Side-chain swaps in a minibinder for heat shock protein 15

The starting design is a helical minibinder of 94 residues, and the predictions give it no settled position on its target. That target is heat shock protein 15 from a Gammaproteobacteria bacterium. All structures and binding outcomes described here are computed, and none has been measured.

Target sequence: MSDRSRPLDQMRIDRWLWAARFYKTRSQAKIAVAGGKVRVNGAKAKPSREVRICDSLNITRGNDQIDIVVVALANQRGPAPVAQALYSETPESVERRAAHKAQRRMERAGLRMPKTKPSKRDRRHLMRMKTETEPD

Starting binder sequence: HIEGISEAEVERVFQPYLDELQPRGQEIRRALEAAGEFSYDRLYDEFDVAIEERFDRFARQLREEHGVELTDEDIPDEFVDRFWAIAYAIAEQQ

A model of the two together, with the target as the first chain:
């Protein structure tokens, strides 16, 4: 890769998203862009949108949103480390995703909090309540 | 890995589509060069179409012959990467 006579300065966003491994197929990337899942520099991306180095992208994938800056362009989908080198996640995005993950963990713990059986005292209270309330 | 079918049988079903793509990719490149329109962007646009068509046929064949329903989300990265390896090799020819 030593030919500098024709460097890439922009490329279609769907190809870039695919090369960076945000989407498994280029069709999935095209659908995501058309469906409003990708914003470029704060604006909803058009299917024909091209990206450049230093563009800011907000990408929605499932329940996750990630904000990144484009660091490099590539026409090929390489191994995961190469793909990850095409962008840099913003510090704010890292923090937001970490907070969201922590919140989901707390919600699962809260929704499934009874890890322990009721104590013998608790069971006696429940039994007494049943027998002393309106009998059926 | 695709549930409901062995790896050996998936490979047998998939391989002919790879075999078809190679000469088709060469035809695409030659046509673009003859028209003075060759570029990575144009070549990869054409490969997008050719690969998607073959994935559609592959998925249909799996459904019809093996009862396996394959969605875009279920496509293993391995098959995507194998198709595109052909495109990259053809793009780098000179």
């Amino acid at each position: 890769m030593s030919d500098r006579s024709r460097p890439l300065d922009q490329m279609r966003i769907d190809r870039w998203l695919w090369a960076a491994r945000f989407y498994k197929t280029r069709s999935q990337a095209k659908i995501a862009v058309a469906g409003g899942k990708v914003r470029v520099n704060g604006a909803k991306a058009k299917p024909s949108r091209e990206v450049r180095i230093c563009d800011s992208l907000n990408i929605t994938r499932g329940n996750d949103q990630i904000d990144i800056v484009v660091v490099a362009l590539a026409n090929q989908r390489g191994p995961a480390p190469v793909a990850q080198a095409l962008y840099s996640e913003t510090p704010e995005s890292v923090e937001r995703r970490a907070a969201h993950k922590a919140q989901r963990r707390m919600e699962r713990a809260g929704l499934r909090m009874p890890k322990t059986k009721p104590s013998k005292r608790d069971r006696r209270h429940l039994m007494r309540m049943k027998t002393e309330t309106e009998p059926d | 890995h695709i549930e409901g079918i062995s790896e050996a049988e998936v490979e047998r079903v998939f391989q002919p589509y790879l075999d078809e793509l190679q000469p088709r990719g060469q035809e695409i490149r030659r046509a673009l060069e003859a028209a003075g329109e060759f570029s990575y962007d144009r070549l990869y646009d054409e490969f997008d179409v050719a690969i998607e068509e073959r994935f559609d046929r592959f998925a249909r064949q799996l459904r019809e012959e093996h009862g396996v329903e394959l969605t875009d989300e279920d496509i293993p990265d391995e098959f995507v990467d194998r198709f595109w390896a052909i495109a990259y090799a053809i793009a780098e020819q000179q």

Each trial makes one or more swaps in the template, meaning the best design so far. Swaps always refer to binder residues.

1. Y44T/D48Y/W84M replaces two aromatic residues, on helices 2 and 3, and puts a ring in place of an acid on helix 2. With the template's position unsettled, the old residues have no assignable partners. Predicted affinity falls. The variant has no reliable placement either, so no contact accounts for the loss.

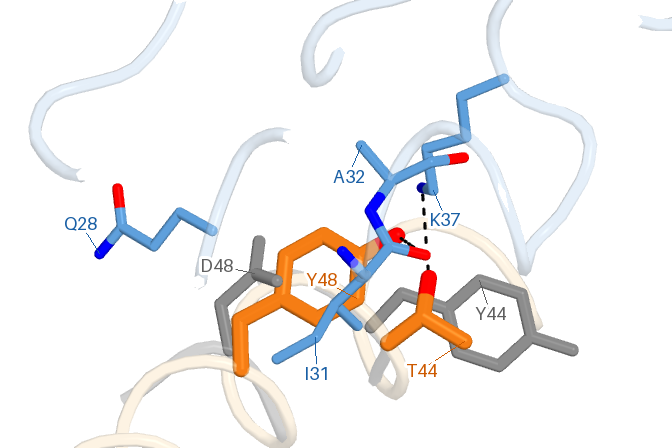
D48Y and Y44T near target Q28, I31, A32 and K37, with the old binder overlaid on the new pose; old side chains are gray, new ones orange and target residues blue. Throughout, dashed lines are the polar contacts of just the one model drawn; the discussion ignores those that don't recur across predictions.

2. D41S/D72E/D81A removes an acid from each of helices 2 and 3 and lengthens one in a loop. What these aspartates touch is unknown. The result is a predicted loss, and the binder remains unplaced. Shedding negative charge may be unhelpful against a target so rich in arginine and lysine.

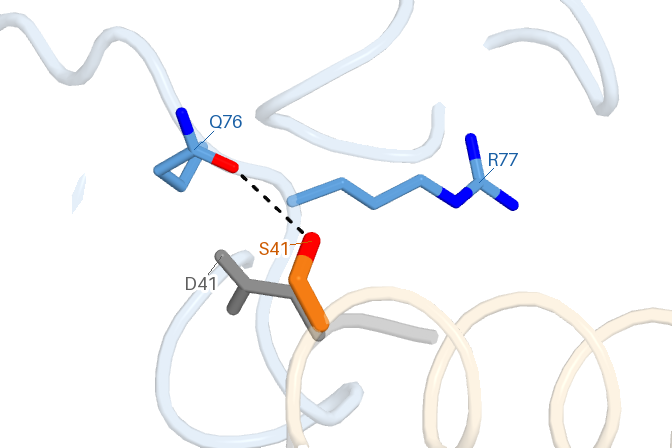
D41S near target Q76 and R77, with the old binder overlaid on the new pose.

3. D77R reverses the charge of a helix 3 residue with no established partner. The swap is predicted to be damaging. No dependable pose emerges, though repulsion from the basic target is a plausible cause.

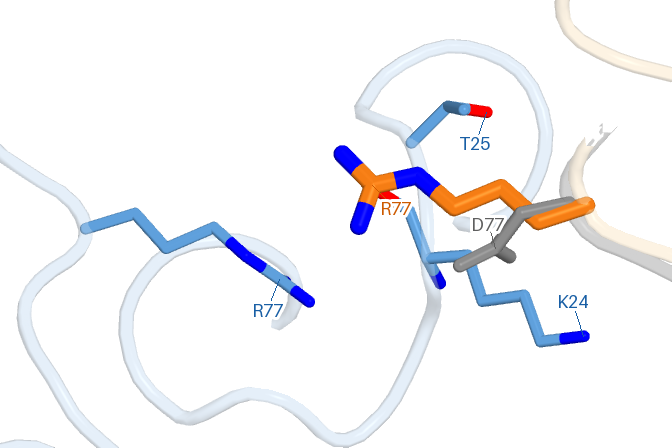
D77R beside target K24, T25 and R77, with the old binder superimposed on the new pose.

4. D41K reverses a charge on helix 2, where the aspartate's contacts are likewise undefined. Predicted affinity is about the same, and the template is kept. The variant is still unplaced, but the contrast with trial 3 suggests that net charge is not the whole story.

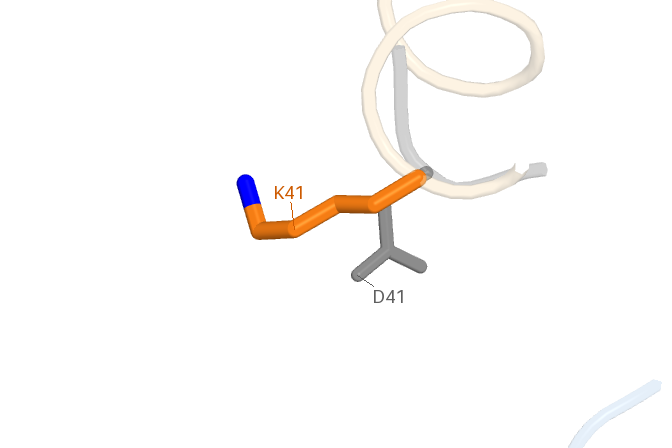
D41K, with the old binder overlaid on the new pose and no target residue near enough to draw.

5. D45T/V80E takes an acid from helix 2 and puts one at a hydrophobic position on helix 3. Neither old residue has a known contact. A predicted loss follows. Without a trustworthy pose, the cost of losing the carboxylate cannot be separated from that of losing the valine.

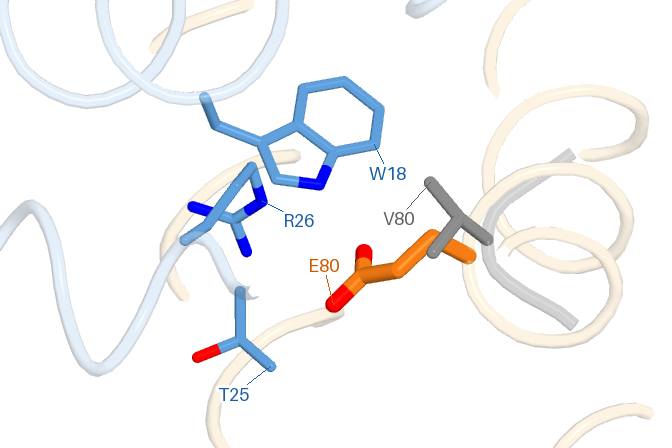
V80E near target W18, T25 and R26, with the old binder overlaid on the new pose.

6. D77E keeps the charge at this still unplaced position and adds one methylene group. It is predicted to be tolerated, with no clear gain, and is not carried forward. The extra reach does not settle the binder on the target.

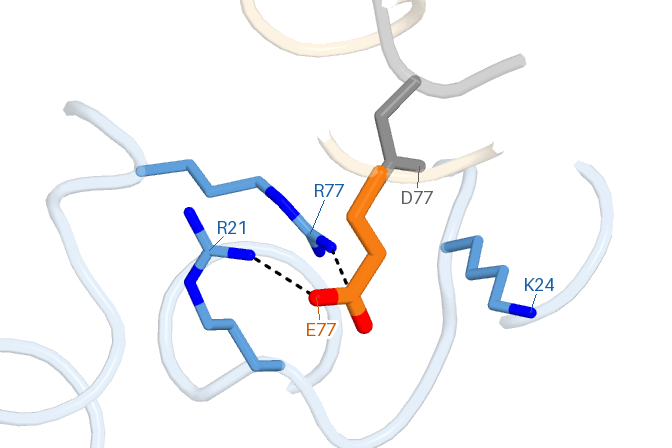
D77E with target R21, K24 and R77.

7. D81S/W84G strips an acid and a large ring from helix 3, neither with an identifiable partner. Predicted affinity falls, and the docking stays uncertain. Glycine offers no side chain to bury and tends to destabilize helices, but the lost charge could also be responsible.

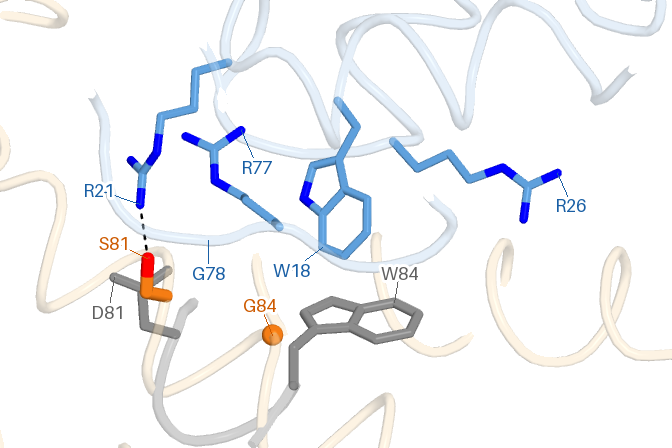
D81S and W84G among target W18, R21, R26 and R77.

8. D48E/Y88F lengthens an acid on helix 2 and removes a hydroxyl on helix 3, at positions whose contacts are unresolved. The pair is predicted to be damaging. There is no reliable interface to explain why, but even chemically conservative swaps can carry a cost.

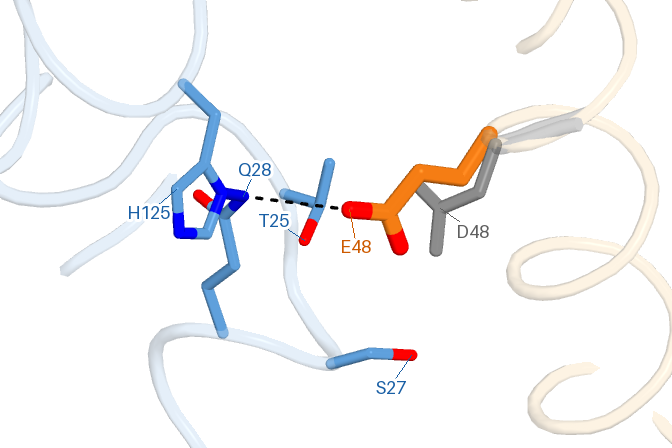
D48E near target T25, S27 and Q28, with the old binder superimposed on the new pose.

9. D45N/D77Y/D81E neutralizes two aspartates and extends a third, all without defined partners. This gives a predicted loss. The binder again finds no definite position, and reduced attraction to the basic target is one possible reason.

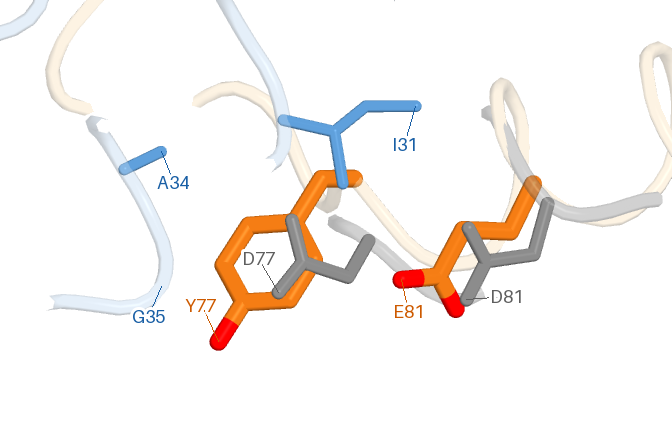
D77Y and D81E near target I31, A34 and G35, with the old binder overlaid on the new pose.

10. Y40V/D45Q/V80T shrinks an aromatic residue and neutralizes an acid on helix 2, and adds a hydroxyl on helix 3. The old contacts cannot be assigned. Predicted affinity falls, and the variant's placement is too uncertain to show which swap matters.

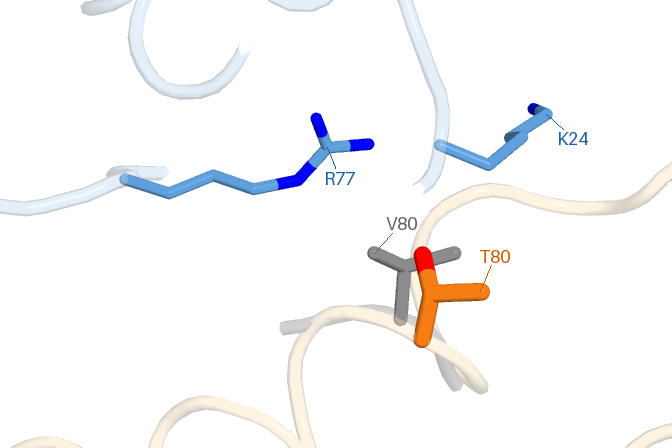
V80T near target K24 and R77, with the old binder overlaid on the new pose.

11. D48G deletes a helix 2 side chain whose partners are undetermined. On its own, it brings a predicted loss, still without a settled pose. The aspartate may be useful in itself, or glycine may loosen the helix.

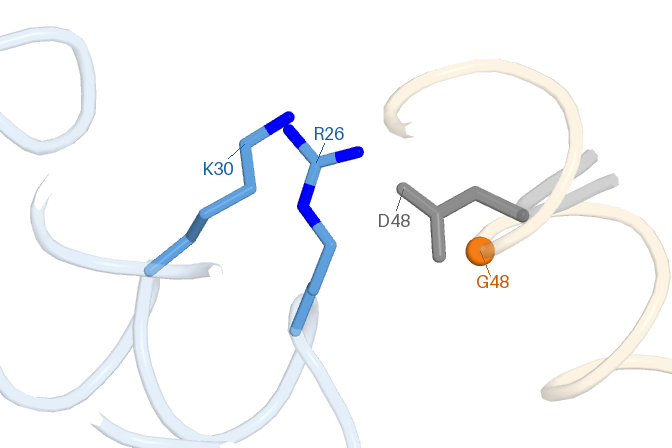
D48G with target R26 and K30.

12. A59K puts a long, positive side chain on helix 2 of the starting design, where the alanine has no known partner. Predicted affinity rises, and the variant becomes the template. The binder now takes a defined position, yet its K59 makes no lasting contact with the target. Contacts therefore do not explain the gain, which may come from an effect on the binder's own fold.

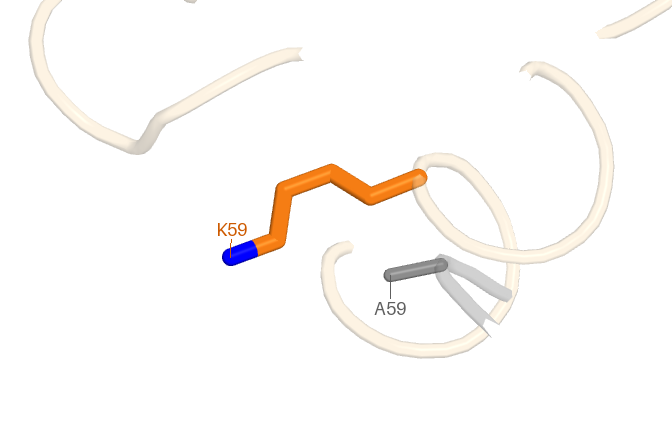
A59K, with no target residue near enough to draw.

13. D77E is tried on the new template, where binder D77 forms salt bridges with target R21, K24 and R77. The predicted loss is large, and the swap is dropped. The variant no longer has a reliable position. The shorter acid may fit this basic cluster better in this particular template, given that the same swap makes little difference in trial 6.

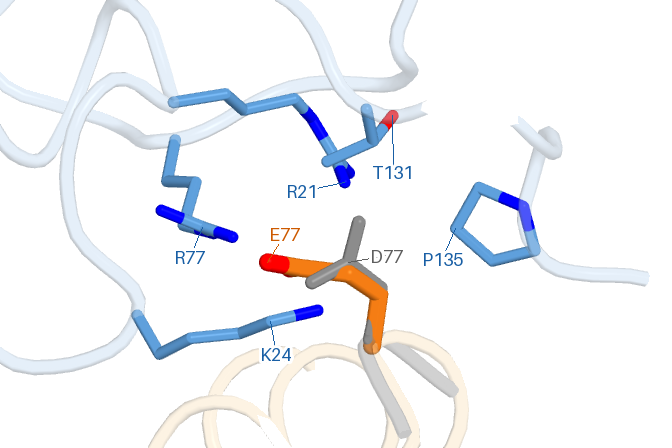
D77E near target R21, K24 and R77, with the variant overlaid on the template's pose.

14. E52V/D72S/V80I removes two acids and enlarges a hydrophobic side chain. In the template, E52 on helix 2 rests against target S27, D72 in the loop against target Q28, and V80 on helix 3 against target R77. Predicted affinity rises sharply, and all three swaps enter the template. V52 now lies against target T25 and S72 against target K24, while I80 only grazes those two residues. Elsewhere, binder D48 gains hydrogen bonds to the backbone of target R26 and S27, and binder W84 meets target R26. Those backbone groups lie at the start of a target helix, where exposed NH groups suit a carboxylate. Better seating there may explain the gain, but no single swap can be credited.

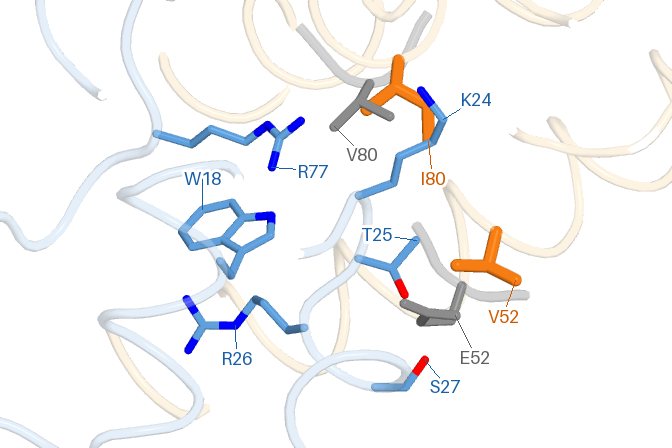
V80I and E52V with target W18, K24, T25, S27 and R77.

15. D48Y/Y88T alters both contacting helices. Binder D48 touches target R26 and hydrogen-bonds to the backbone of target R26 and S27. Binder Y88 lies against target Q76 and bonds to the backbone of target R77. The pair is predicted to be severely damaging and is discarded. The binder loses its defined pose. A bulky tyrosine probably cannot cap the target helix as a compact aspartate does, which agrees with the losses whenever D48 is replaced, although Y88T may contribute.

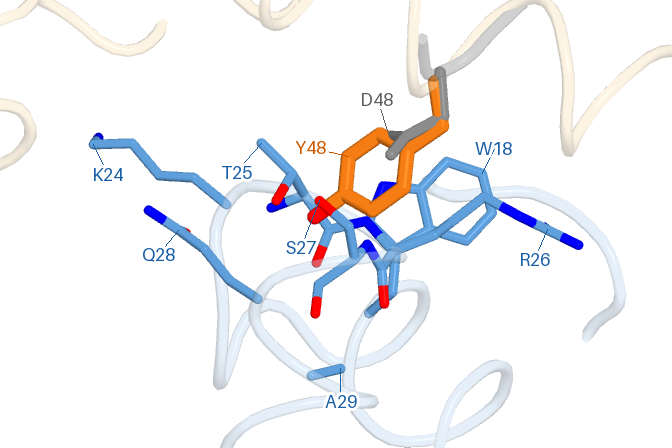
D48Y near target T25, R26, S27 and Q28, with the variant overlaid on the template's pose.

16. I75V/E92Q trims a loop residue that brushes target K24 and neutralizes a helix 3 acid that forms a salt bridge with target R4. Predicted affinity holds roughly level, so the template stays. The backbone of V75 hydrogen-bonds to target K24, and Q92 lightly touches target Q76. Binder D48 gains contact with target S27, binder W84 trades contact with target R26 for a bond to the backbone of target K24, and binder Y40 leaves target S2. These changes may offset one another, and the bridge to target R4 appears dispensable.

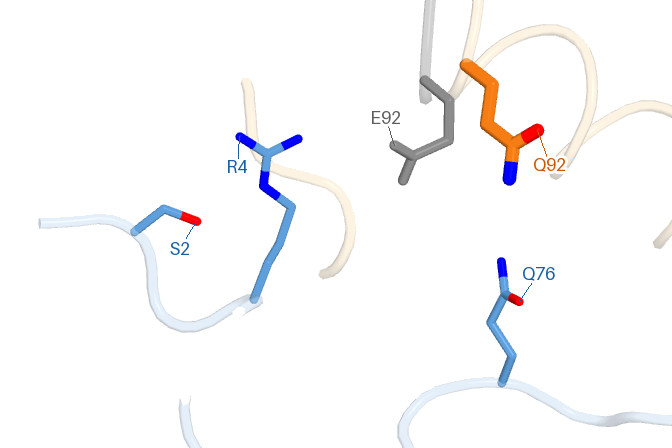
E92Q with target S2, R4 and Q76.

17. D77E/Y88N changes two helix 3 residues. Binder D77 bridges target R21, K24 and R77, while binder Y88 contacts target Q76 and the backbone of target R77. The result is a predicted gain, and both swaps are carried forward. E77 keeps the bridges to target R21 and R77 but loses the one to K24. N88 preserves the hydrogen bond to the target backbone with a much smaller side chain. On helix 2, binder Y40 moves from target S2 to Q76, binder Y44 gains contact with target W18, and the backbone of binder D41 bonds to target R26. Binder W84 and E92 lose their packing against target R26 and R4, respectively. Removing the ring at position 88 may make room for helix 2 to settle in. D77E alone gives no gain in trials 6 and 13, but those templates differ, so neither swap is isolated here.

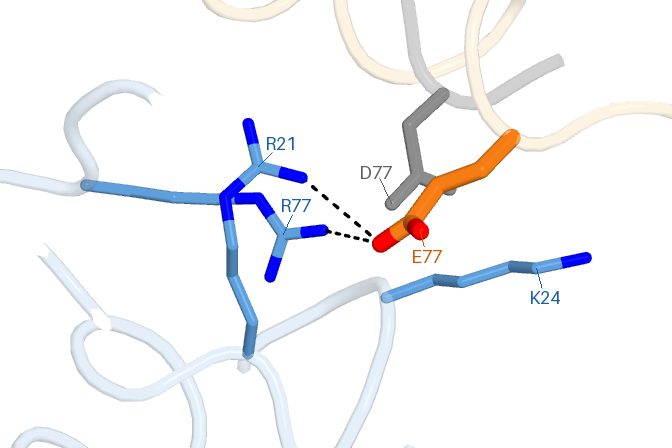
D77E beside target R21, K24 and R77.

18. P23V/F55M/D56A changes one residue on helix 1 and two on helix 2, none in sustained contact with the target. The set is predicted to be tolerated but offers no clear advantage, and it is not kept. M55 skims target T25, while V23 and A56 stay off the interface. Binder Y40 picks up a contact with target R4, and binder E92 a salt bridge to it. As in trial 16, contacts with that arginine seem to count for little.

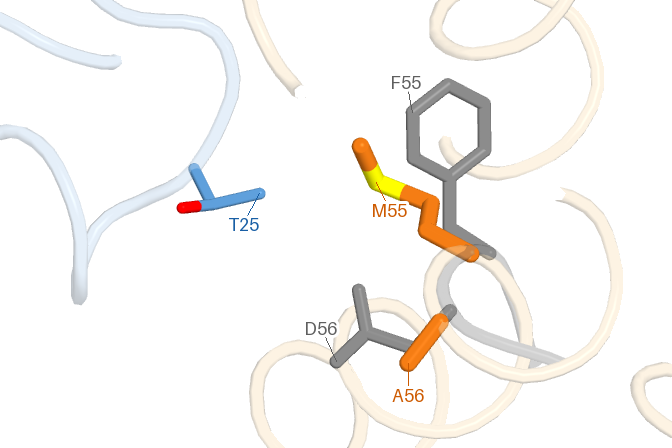
F55M and D56A with target T25.

19. Y44L/I80L places leucine at two interface positions. Binder Y44 sits against target W18 and Q76 and hydrogen-bonds to the latter, and binder I80 leans on target K24. Predicted affinity falls steeply, leaving the template unchanged. The pose shifts, with L44 meeting target R26 while L80 stays on target K24. Binder D45 loses its bridge to target R15 and gains one to K30, and binder E77 now touches target K24. The hydrogen bonds from binder D41 to target R26 and from binder W84 to target K24 disappear. Leucine has neither tyrosine's flat ring nor its hydroxyl, which makes Y44L the likelier cause, though it is not tested alone.

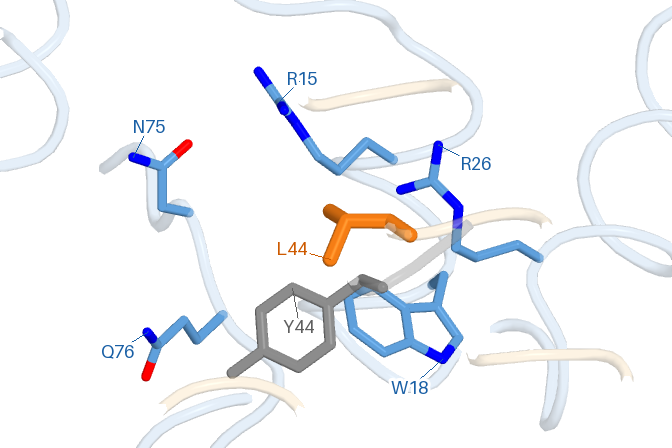
Y44L among target R15, W18, R26, N75 and Q76.

The best design overall is the template from trial 17, carrying E52V/A59K/D72S/D77E/V80I/Y88N. It shows a large predicted gain over the start, and its interface is modelled with confidence.

Final binder sequence: HIEGISEAEVERVFQPYLDELQPRGQEIRRALEAAGEFSYDRLYDEFDVAIVERFDRFKRQLREEHGVELTSEDIPEEFIDRFWAIANAIAEQQ

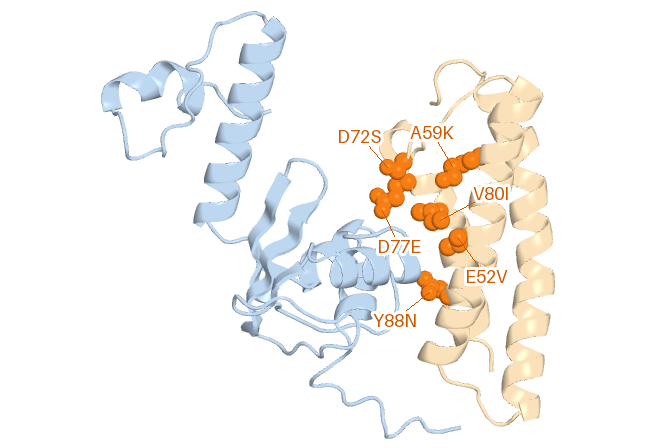
The whole final complex, with the target pale blue, the binder pale orange and the side chains that differ from the start as orange spheres.

The predictions favor a binder that meets this target's arginines with two groups of acids. On helix 2, D41 and D45 form salt bridges with target R15 and R26. On helix 3, E77 and D81 do the same with target R21 and R77, and the preferred length of the acid at binder position 77 depends on the rest of the design. Position 48 favors aspartate, which hydrogen-bonds to the backbone of target R26 and S27.

Alongside the acids, the predictions favor aromatic side chains that can both pack and form hydrogen bonds. Binder Y44 and W84 share target W18. Y44 also bonds to target Q76, while W84 lies against target T25 and R77 and bonds to the backbone of target K24. Modest hydrophobic residues, binder V52 and I80, cover target T25 and K24. Small polar ones, binder S72 and N88, add hydrogen bonds to target K24 and R77, and binder Y40 and E92 flank target Q76. Binder K59 is predicted to be advantageous without any steady contact.

The predictions argue against replacing binder D48, putting a positive charge at binder position 77, or giving up the rings at positions 44 and 84. They also disfavor polar residues at position 80 and loss of the acids at 45 and 81. Except at positions 48 and 77, these warnings rest on combined swaps and are correspondingly less certain.